The target was 4a-hydroxytetrahydrobiopterin dehydratase from Thiotrichaceae, or possibly one domain of it. Its binding site spanned a helical face bearing both charged and hydrophobic side chains, a neighbouring strand, and nearby loops. The binder was a nanobody of 125 residues, numbered sequentially along the chain rather than by an antibody scheme.

Target sequence: MADSSDLTDWRIDNKPPVMTKRYEFESYDKTRLFVNALADLSENTGYFPNLTFSQTQATVTIFTDEPKLGDKEFDFALDTDKIGSQYSKISVSNYD

Starting nanobody: EVQLVESGGGLVQPGGSLRLSCAASGVTTDDSIMGWFRQAPGKGREFVATHRNTADGYRTNYADSVKGRFTISRDNAGNSVYLQMNSLRAEDTAVYYCLFMDLSFIPGGEMGSYWGQGTQVTVSS

In silico complex, binder last:
């Protein structure tokens, strides 16, 4: 069971209850790997976020029709981060 | 622009059948997921079924509550998805929403997920 303390760099809003994260990629090949893996996750779990993507970015919006985000939304966000860690670029190196 | 039009909802008795349709326009359909979700009064949106075209064919997924009673299918062009609902029960009463998730990238655009406005299914004696 996950909660907001287990998540990094997600923007969490309460009205409406949503979580949003933007991922950046070095190339379209990486973006496509992320999008396909997210689609696989959605098919396997039955949870489908709102997704927008372009050549080198993807924005995932996790929402609920309930009054607040629950365990399945936070769990989906954690699984999305696992996919992101495989494919998205790490921005900390930009200070080098 | 992407538009999704659902149809086929209505009032039916328990044990009856309905067939829902969702037509997508303004899309390419080579790599995409289409599906059905539902929302009963006072509840959140619930996964029902998905159909994904793939390079090797397609695959389908169903919620446990509908397996054996509902069948998702897609036309040969891939713009329309259907949900055949058999052996309907009162608990199937809901607004049914179509999902289209475009996994194809079109240069110069943004792609992603789109939802229809819903069609009402009422199962009542």
């Amino acid at each position: 069971m996950a909660d907001s303390s287990d998540l990094t760099d997600w923007r969490i809003d309460n009205k409406p209850p949503v979580m949003t994260k933007r991922y950046e990629f070095e190339s379209y090949d990486k973006t496509r790997l992320f999008v396909n893996a997210l689609a696989d996750l959605s098919e396997n779990t039955g949870y489908f976020p709102n997704l927008t993507f372009s050549q080198t970015q993807a924005t995932v919006t996790i929402f609920t029709d309930e009054p607040k985000l629950g365990d399945k939304e936070f769990d989906f966000a954690l699984d999305t981060d696992k996919i992101g860690s495989q494919y998205s670029k790490i921005s900390v190196s930009n200070y080098d | 622009e992407v538009q999704l039009v659902e149809s086929g909802g209505g009032l039916v008795q328990p044990g009856g059948s309905l067939r829902l349709s969702c037509a997508a326009s303004g899309v390419t359909t080579d790599d995409s997921i289409m599906g059905w979700f539902r929302q009963a009064p006072g509840k959140g949106r619930e996964f029902v079924a998905t159909h994904r075209n793939t390079a090797d064919g397609y695959r389908t997924n169903y919620a446990d509550s509908v397996k054996g009673r509902f069948t998702i299918s897609r036309d040969n062009a891939g713009n329309s998805v259907y949900l055949q609902m058999n052996s309907l029960r009162a608990e199937d009463t809901a607004v049914y929403y179509c999902l289209f998730m475009d996994l194809s990238f079109i240069p110069g655009g943004e792609m992603g997920s789109y939802w229809g406005q819903g069609t009402q299914v009422t199962v009542s004696s």

Every structure and outcome here reflects a model's prediction of the interface, not a laboratory measurement. All mutations were in the nanobody, and each trial was built on and compared with the current lead, initially the starting design.

## Trial 1: R52Y

The nanobody's R52, in CDR2, formed salt bridges with the target's helical D40 and E43 and a hydrogen bond with its N36. Between R52Y and the current lead, the predicted advantage went to the lead.

Tyrosine still rested against the target's E43 but made none of the polar contacts, and the nanobody's I33 lost touch with E43. A neutral ring was probably a poor substitute for a positive charge beside this acidic patch.

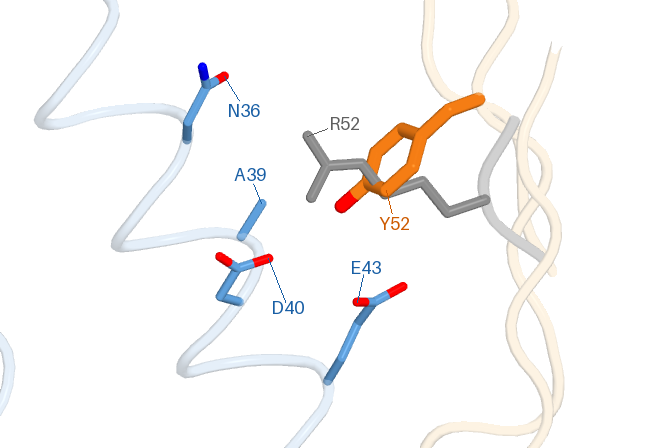
R52Y beside the target's N36, D40 and E43, with the old side chain gray, the new one orange and target residues blue. Here and below, any dashes link polar atoms that lie close in one sampled model; only those that persist from model to model count as bonds in the text.

## Trial 2: L103R

In CDR3, L103 lay against the target's A39 and made a backbone hydrogen bond to its R32. Predicted affinity for L103R declined from that of the current lead.

Arginine kept the backbone bond, touched the target's V35 and hydrogen-bonded to its N36, while the nanobody's R52 lost its own bond to N36. The new positive charge also sat near the target's R32, and repulsion may have outweighed the added contacts.

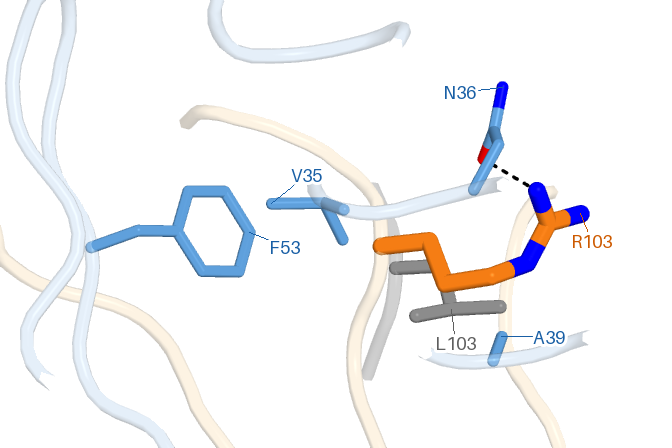
L103R with the target's V35, N36, A39 and F53.

## Trial 3: R52Q and F105Y

This trial replaced R52, partner of the target's D40 and E43, together with CDR3's F105, which leaned on the target's Y28 and Q55. Against the current lead, the computed binding outcome was a loss.

Y105 kept those contacts and added a hydrogen bond to the target's Q55, but Q52 only grazed its E43. The missing salt bridges were a plausible cause, as in trial 1, although the two mutations could not be judged separately.

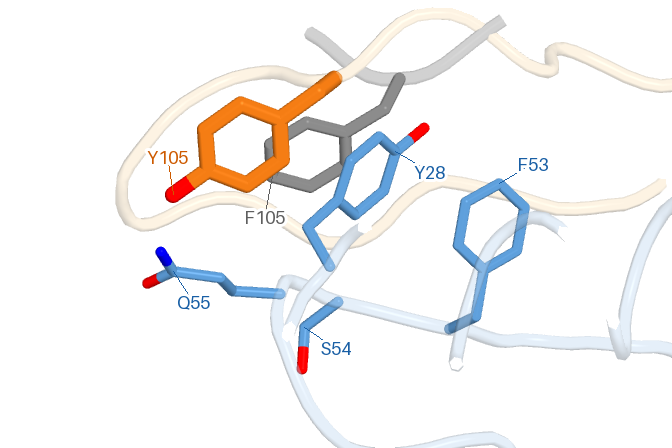
F105Y with the target's Y28, F53, S54 and Q55.

## Trial 4: G112K

G112, in CDR3, made only faint contact with the target's strand at L51, T52 and F53. The G112K variant's modelled grip was looser than the current lead's.

Lysine made a backbone hydrogen bond with the target's L51, but its side chain found no partner. The contacts did not explain the decline; perhaps the position needed glycine's small size or backbone flexibility.

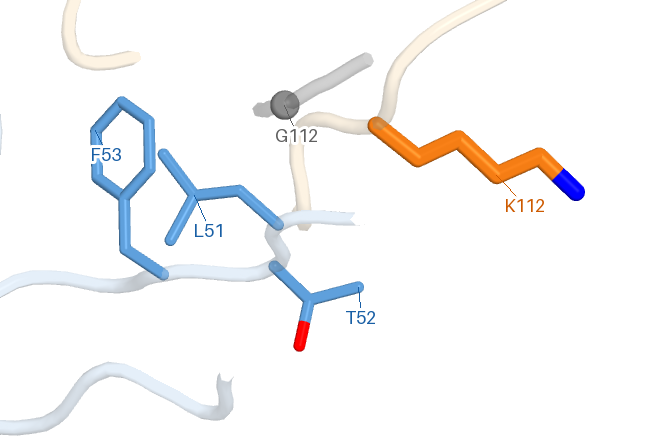
G112K with the target's L51, T52 and F53.

## Trial 5: S104E and E110I

Both CDR3 residues were marginal to the interface: S104 brushed the target's R32 and F53, and E110 its F53, S54 and Q57. For the pair of mutations, the model expected binding to rise, and this variant became the current lead.

E104 remained peripheral, whereas I110 settled against the target's T52. The nanobody's L103 also gained contact with the target's V35, and its F105 a backbone hydrogen bond to the target's Y28. The loop may have seated better, but neither mutation could be credited alone.

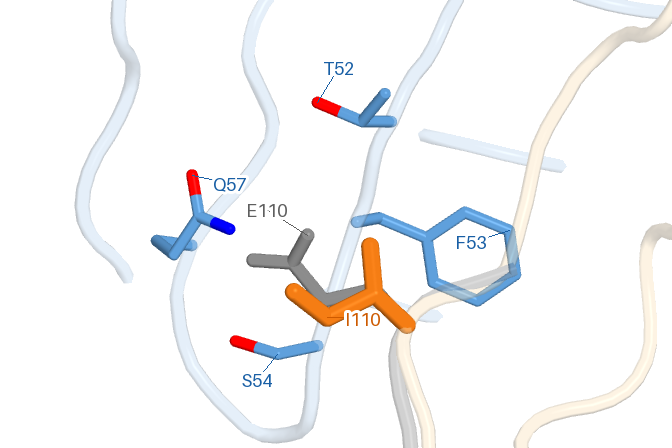
E110I with the target's T52, F53, S54 and Q57.

## Trial 6: E104M

The newly introduced E104 only skimmed the target's F53. With E104M swapped in, the nanobody was predicted to bind about as well as the current lead, which was retained.

Methionine engaged the target just as little. Similar results for an acidic and a hydrophobic side chain suggested a tolerant position.

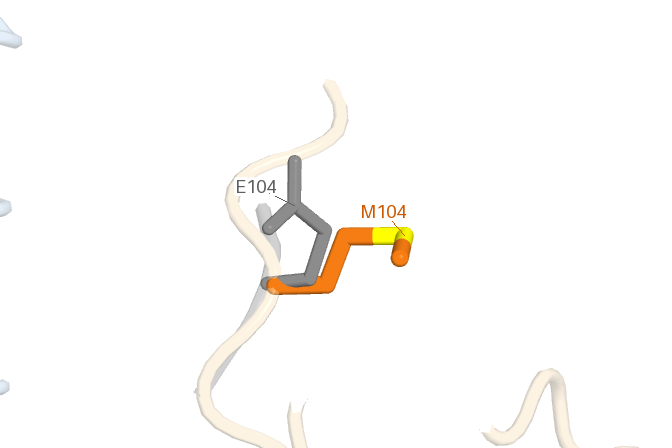
E104M, with no target residue close enough to be drawn.

## Trial 7: G112M

G112, lying lightly along the target's L51, T52 and F53, was now changed to methionine. In predicted binding, the current lead held a large advantage over G112M.

The model could not place the variant reliably, so no new contacts could be read. With both a charged and a hydrophobic replacement disfavoured, size or backbone geometry seemed a likelier obstacle than charge.

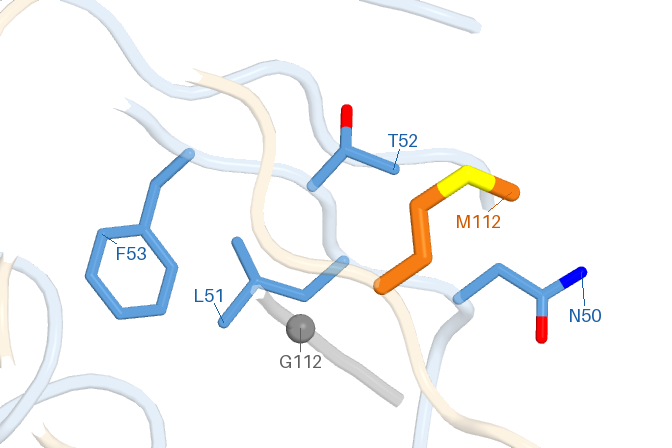
G112M laid onto the earlier design's pose, with the target's N50, L51, T52 and F53.

## Trial 8: S113P

S113, in CDR3, hydrogen-bonded to the backbone of the target's P49 and L51, and paired its own backbone with L51. Computed affinity for S113P declined sharply from the current lead.

Proline touched the target's P49 and N50 but made none of these bonds, and the nanobody's M111 lost its backbone bond with the target's F53. Lacking both a hydroxyl and an amide hydrogen, proline probably disrupted the pairing of CDR3 with the target's strand.

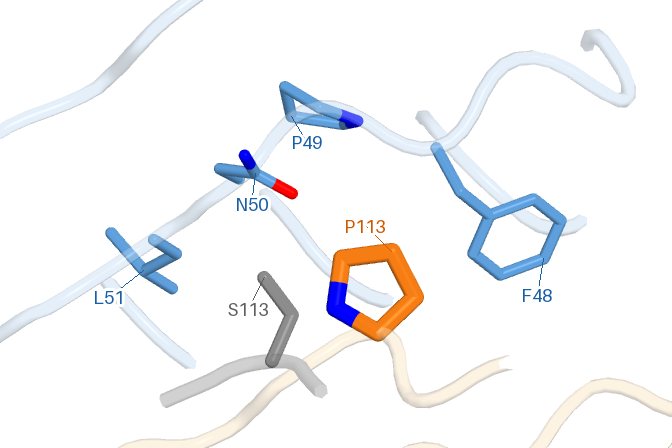
S113P with the target's F48, P49, N50 and L51.

## Trial 9: F105L

The nanobody's F105 sat against the target's Y28, S54 and Q55, with a backbone hydrogen bond to Y28. Relative to the current lead, the predicted binding outcome for F105L was a gain, and the mutation was carried forward.

Leucine preserved all of these contacts. Elsewhere, the nanobody's D102 reached the target's F53, while its I110 left the target's T52. An aromatic ring was apparently unnecessary, and the smaller hydrophobic side chain may have let the loop fit more comfortably.

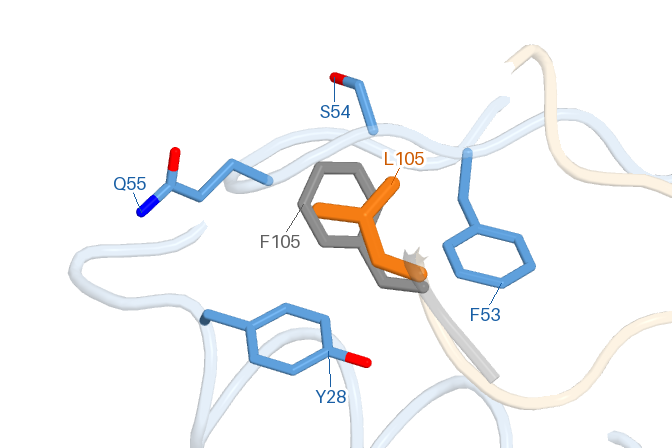
F105L with the target's Y28, F53, S54 and Q55.

## Trial 10: R52E and L103M

The nanobody's R52 still bridged the target's D40 and E43, and its L103 nestled against the target's V35 and A39. The double mutant's predicted grip was far looser than the current lead's.

No dependable arrangement of the complex emerged. Placing glutamate opposite acidic residues would be expected to turn attraction into repulsion, but the share due to L103M remained unknown.

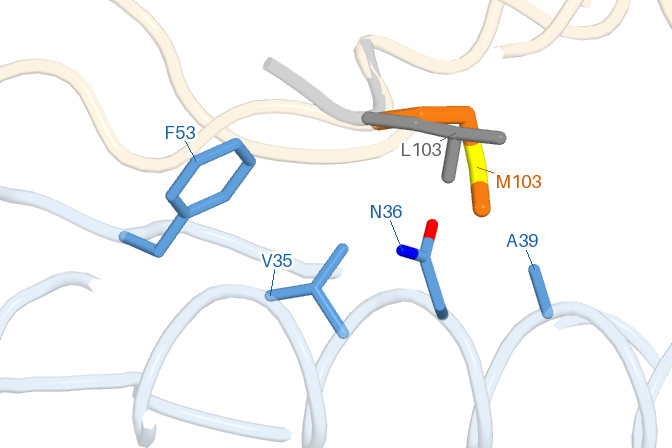
L103M laid onto the earlier design's pose, with the target's V35, N36, A39 and F53.

## Trial 11: S113R

Here S113, hydrogen-bonded to the backbone of the target's L51, became arginine. The model expected binding to fall far below that of the current lead.

R113 bonded to the backbone of the target's F48 and touched its P49 and F63, but the pairing with L51 disappeared. The nanobody's R45 and L105 also lost backbone bonds to the target's D65 and Y28, respectively. Like proline, arginine seemed unable to reproduce serine's close fit against the strand.

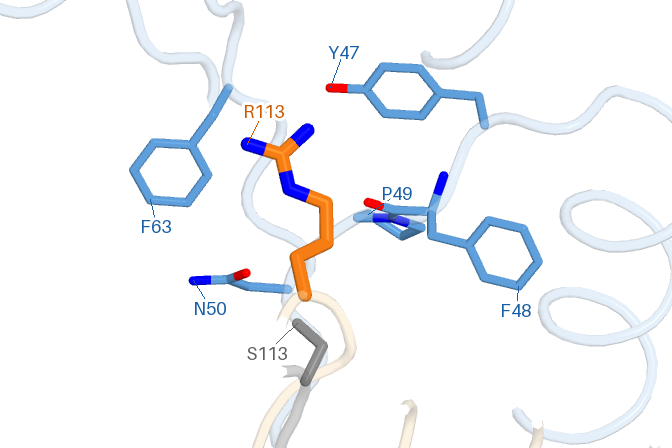
S113R, with the old binder laid onto the new pose, beside the target's F48, P49, N50 and F63.

## Trial 12: L103R

L103R was tried again in the updated lead, where leucine contacted the target's V35 and A39. The swap left a much weaker predicted binder than the current lead.

This time the model found no convincing docked position. As in trial 2, a long, positive side chain probably suited neither the hydrophobic patch nor the target's nearby R32.

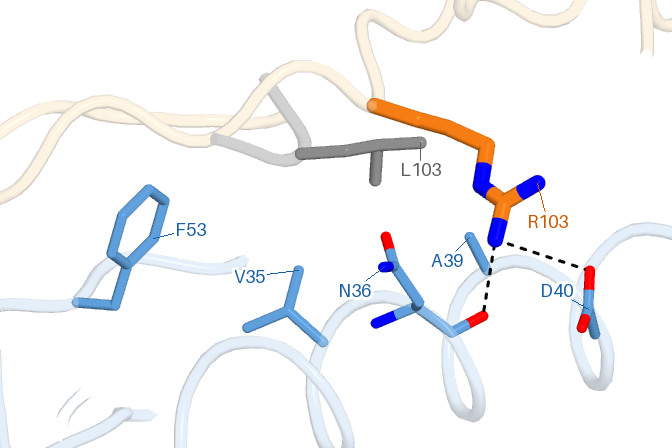
L103R with the target's V35, N36, A39, D40 and F53.

## Trial 13: L103A

The same leucine, resting on the target's V35 and A39, was shortened to alanine. The computed comparison gave a large advantage to the current lead.

Alanine reached neither residue and only grazed the target's N36, while the nanobody's L105 lost contact with the target's Q55. Being nonpolar was apparently not enough: the side chain also needed the bulk to cover the patch.

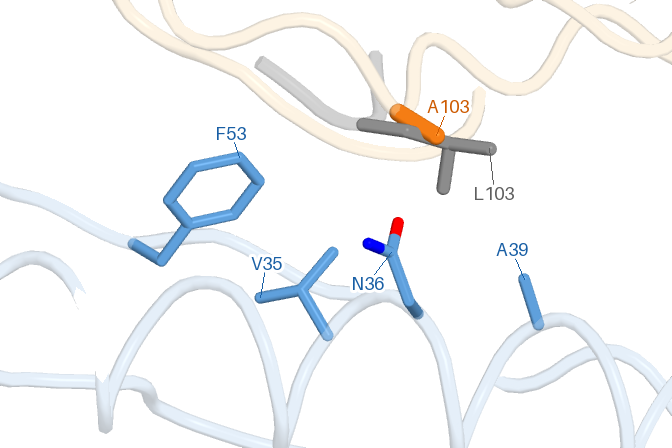
L103A with the target's V35, N36, A39 and F53.

## Trial 14: L103I and S113R

This trial changed both L103, against the target's V35 and A39, and S113, bonded to the target's L51. Predicted affinity showed a steep decline from the current lead.

Isoleucine kept contact with the target's V35 but not its A39, and R113 again traded the L51 bonds for contacts around the target's F48. Because S113R alone had carried a large penalty, the result said little about isoleucine.

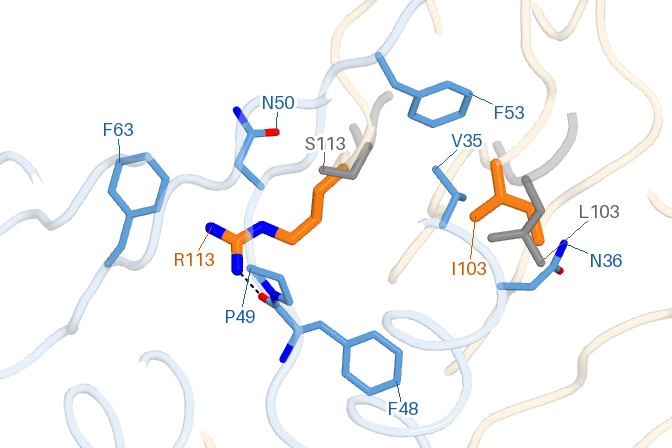
L103I and S113R with the target's V35, N36, F48, P49 and F63.

## Trial 15: M111G

M111, in CDR3, met the target's F53 through both its side chain and a backbone hydrogen bond. With the current lead as reference, the modelled binding outcome for M111G was a gain, and the variant took over as lead.

Glycine kept the backbone bond and gave up the side-chain contact. The contacts alone did not explain the improvement, though a more flexible, less crowded loop might have paired more easily with the strand.

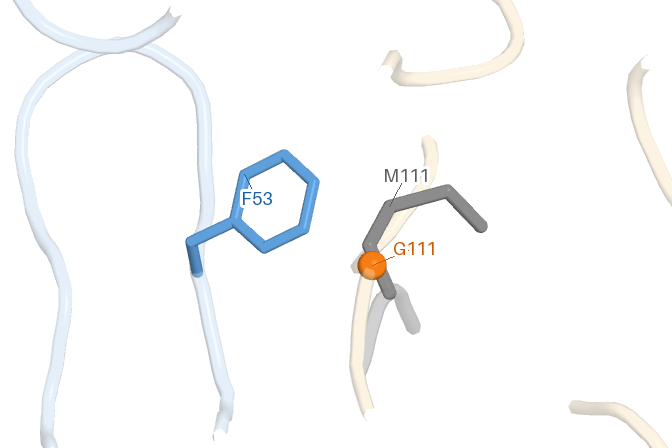
M111G with the target's F53.

## Trial 16: L103Q and G111Y

In the current lead, the nanobody's L103 and G111 made backbone hydrogen bonds to the target's R32 and F53, respectively. With both replaced, the predicted grip was looser than before.

Both bonds survived, Q103 added hydrogen bonds to the target's N36, and Y111 lay against its F53. However, the nanobody's R52 lost its bond to N36, as in trial 2. Competition for that residue or renewed bulk at position 111 could have been responsible.

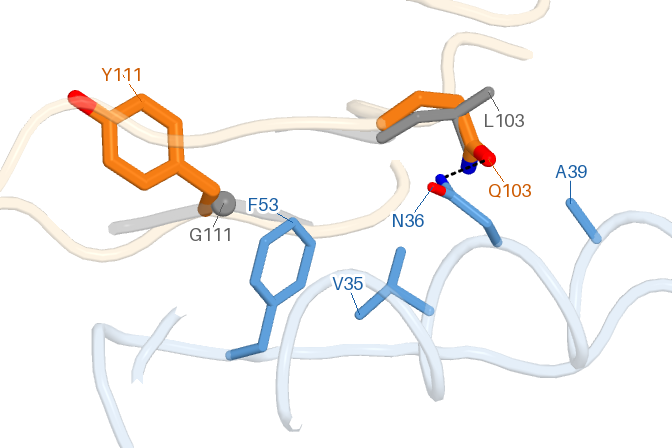
L103Q and G111Y with the target's V35, N36, A39 and F53.

## Trial 17: I33T

I33, in CDR1, fitted against the target's A39, E43 and F48. For I33T, the model expected binding to fall relative to the current lead.

Threonine made only glancing contact with the target's F48, and the nanobody's G44 and S113 lost hydrogen bonds to the target's E66 and P49, respectively. The smaller, more polar side chain probably left this largely hydrophobic surface poorly covered.

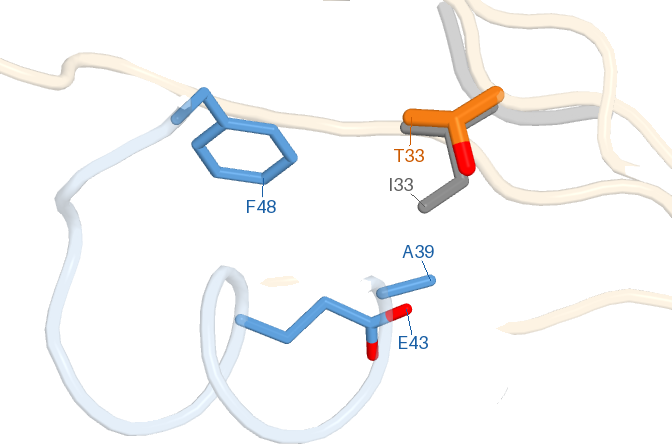
I33T with the target's A39, E43 and F48.

## The resulting design

The best design was the lead from trial 15, carrying S104E, F105L, E110I and M111G. Its interface was modelled with confidence, and it was predicted to bind far better than the starting nanobody.

Final nanobody: EVQLVESGGGLVQPGGSLRLSCAASGVTTDDSIMGWFRQAPGKGREFVATHRNTADGYRTNYADSVKGRFTISRDNAGNSVYLQMNSLRAEDTAVYYCLFMDLELIPGGIGGSYWGQGTQVTVSS

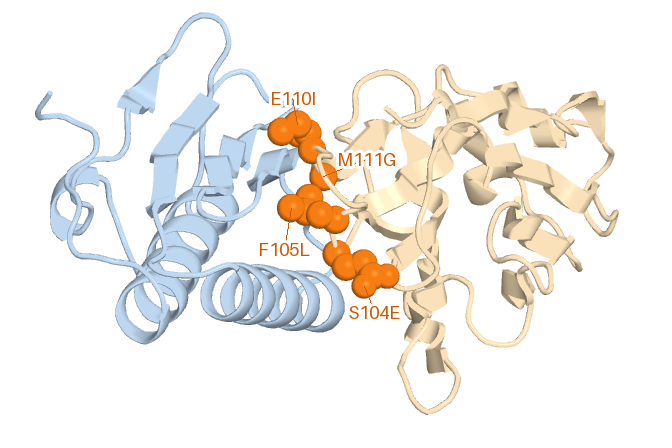
The whole final complex, with the target pale blue, the binder pale orange and side chains that differ from the start as orange spheres.

## What the predictions favoured

On the target's helix, the predictions favoured positive charge facing D40 and E43, supplied by the nanobody's R52 and R59. Every variant that replaced R52 fared worse. The target's R32 instead paired with the nanobody's acidic D31 and, in the final model, E104, although position 104 had earlier tolerated methionine.

Hydrophobic side chains of suitable size carried the nonpolar contacts. The nanobody's I33, supported by F37, T50, L99 and M101, covered the target's F48. Leucine was preferred to arginine or alanine at nanobody position 103, near the target's V35 and A39, and to phenylalanine at position 105, beside the target's Y28.

Along the target's strand from L51 to F53, the predictions favoured backbone pairing through small residues: glycine at nanobody positions 111 and 112, and serine at 113. The changes to avoid were bulk or proline in this stretch, loss of the positive charge at position 52, added positive charge near the target's R32, and smaller side chains at positions 33 and 103.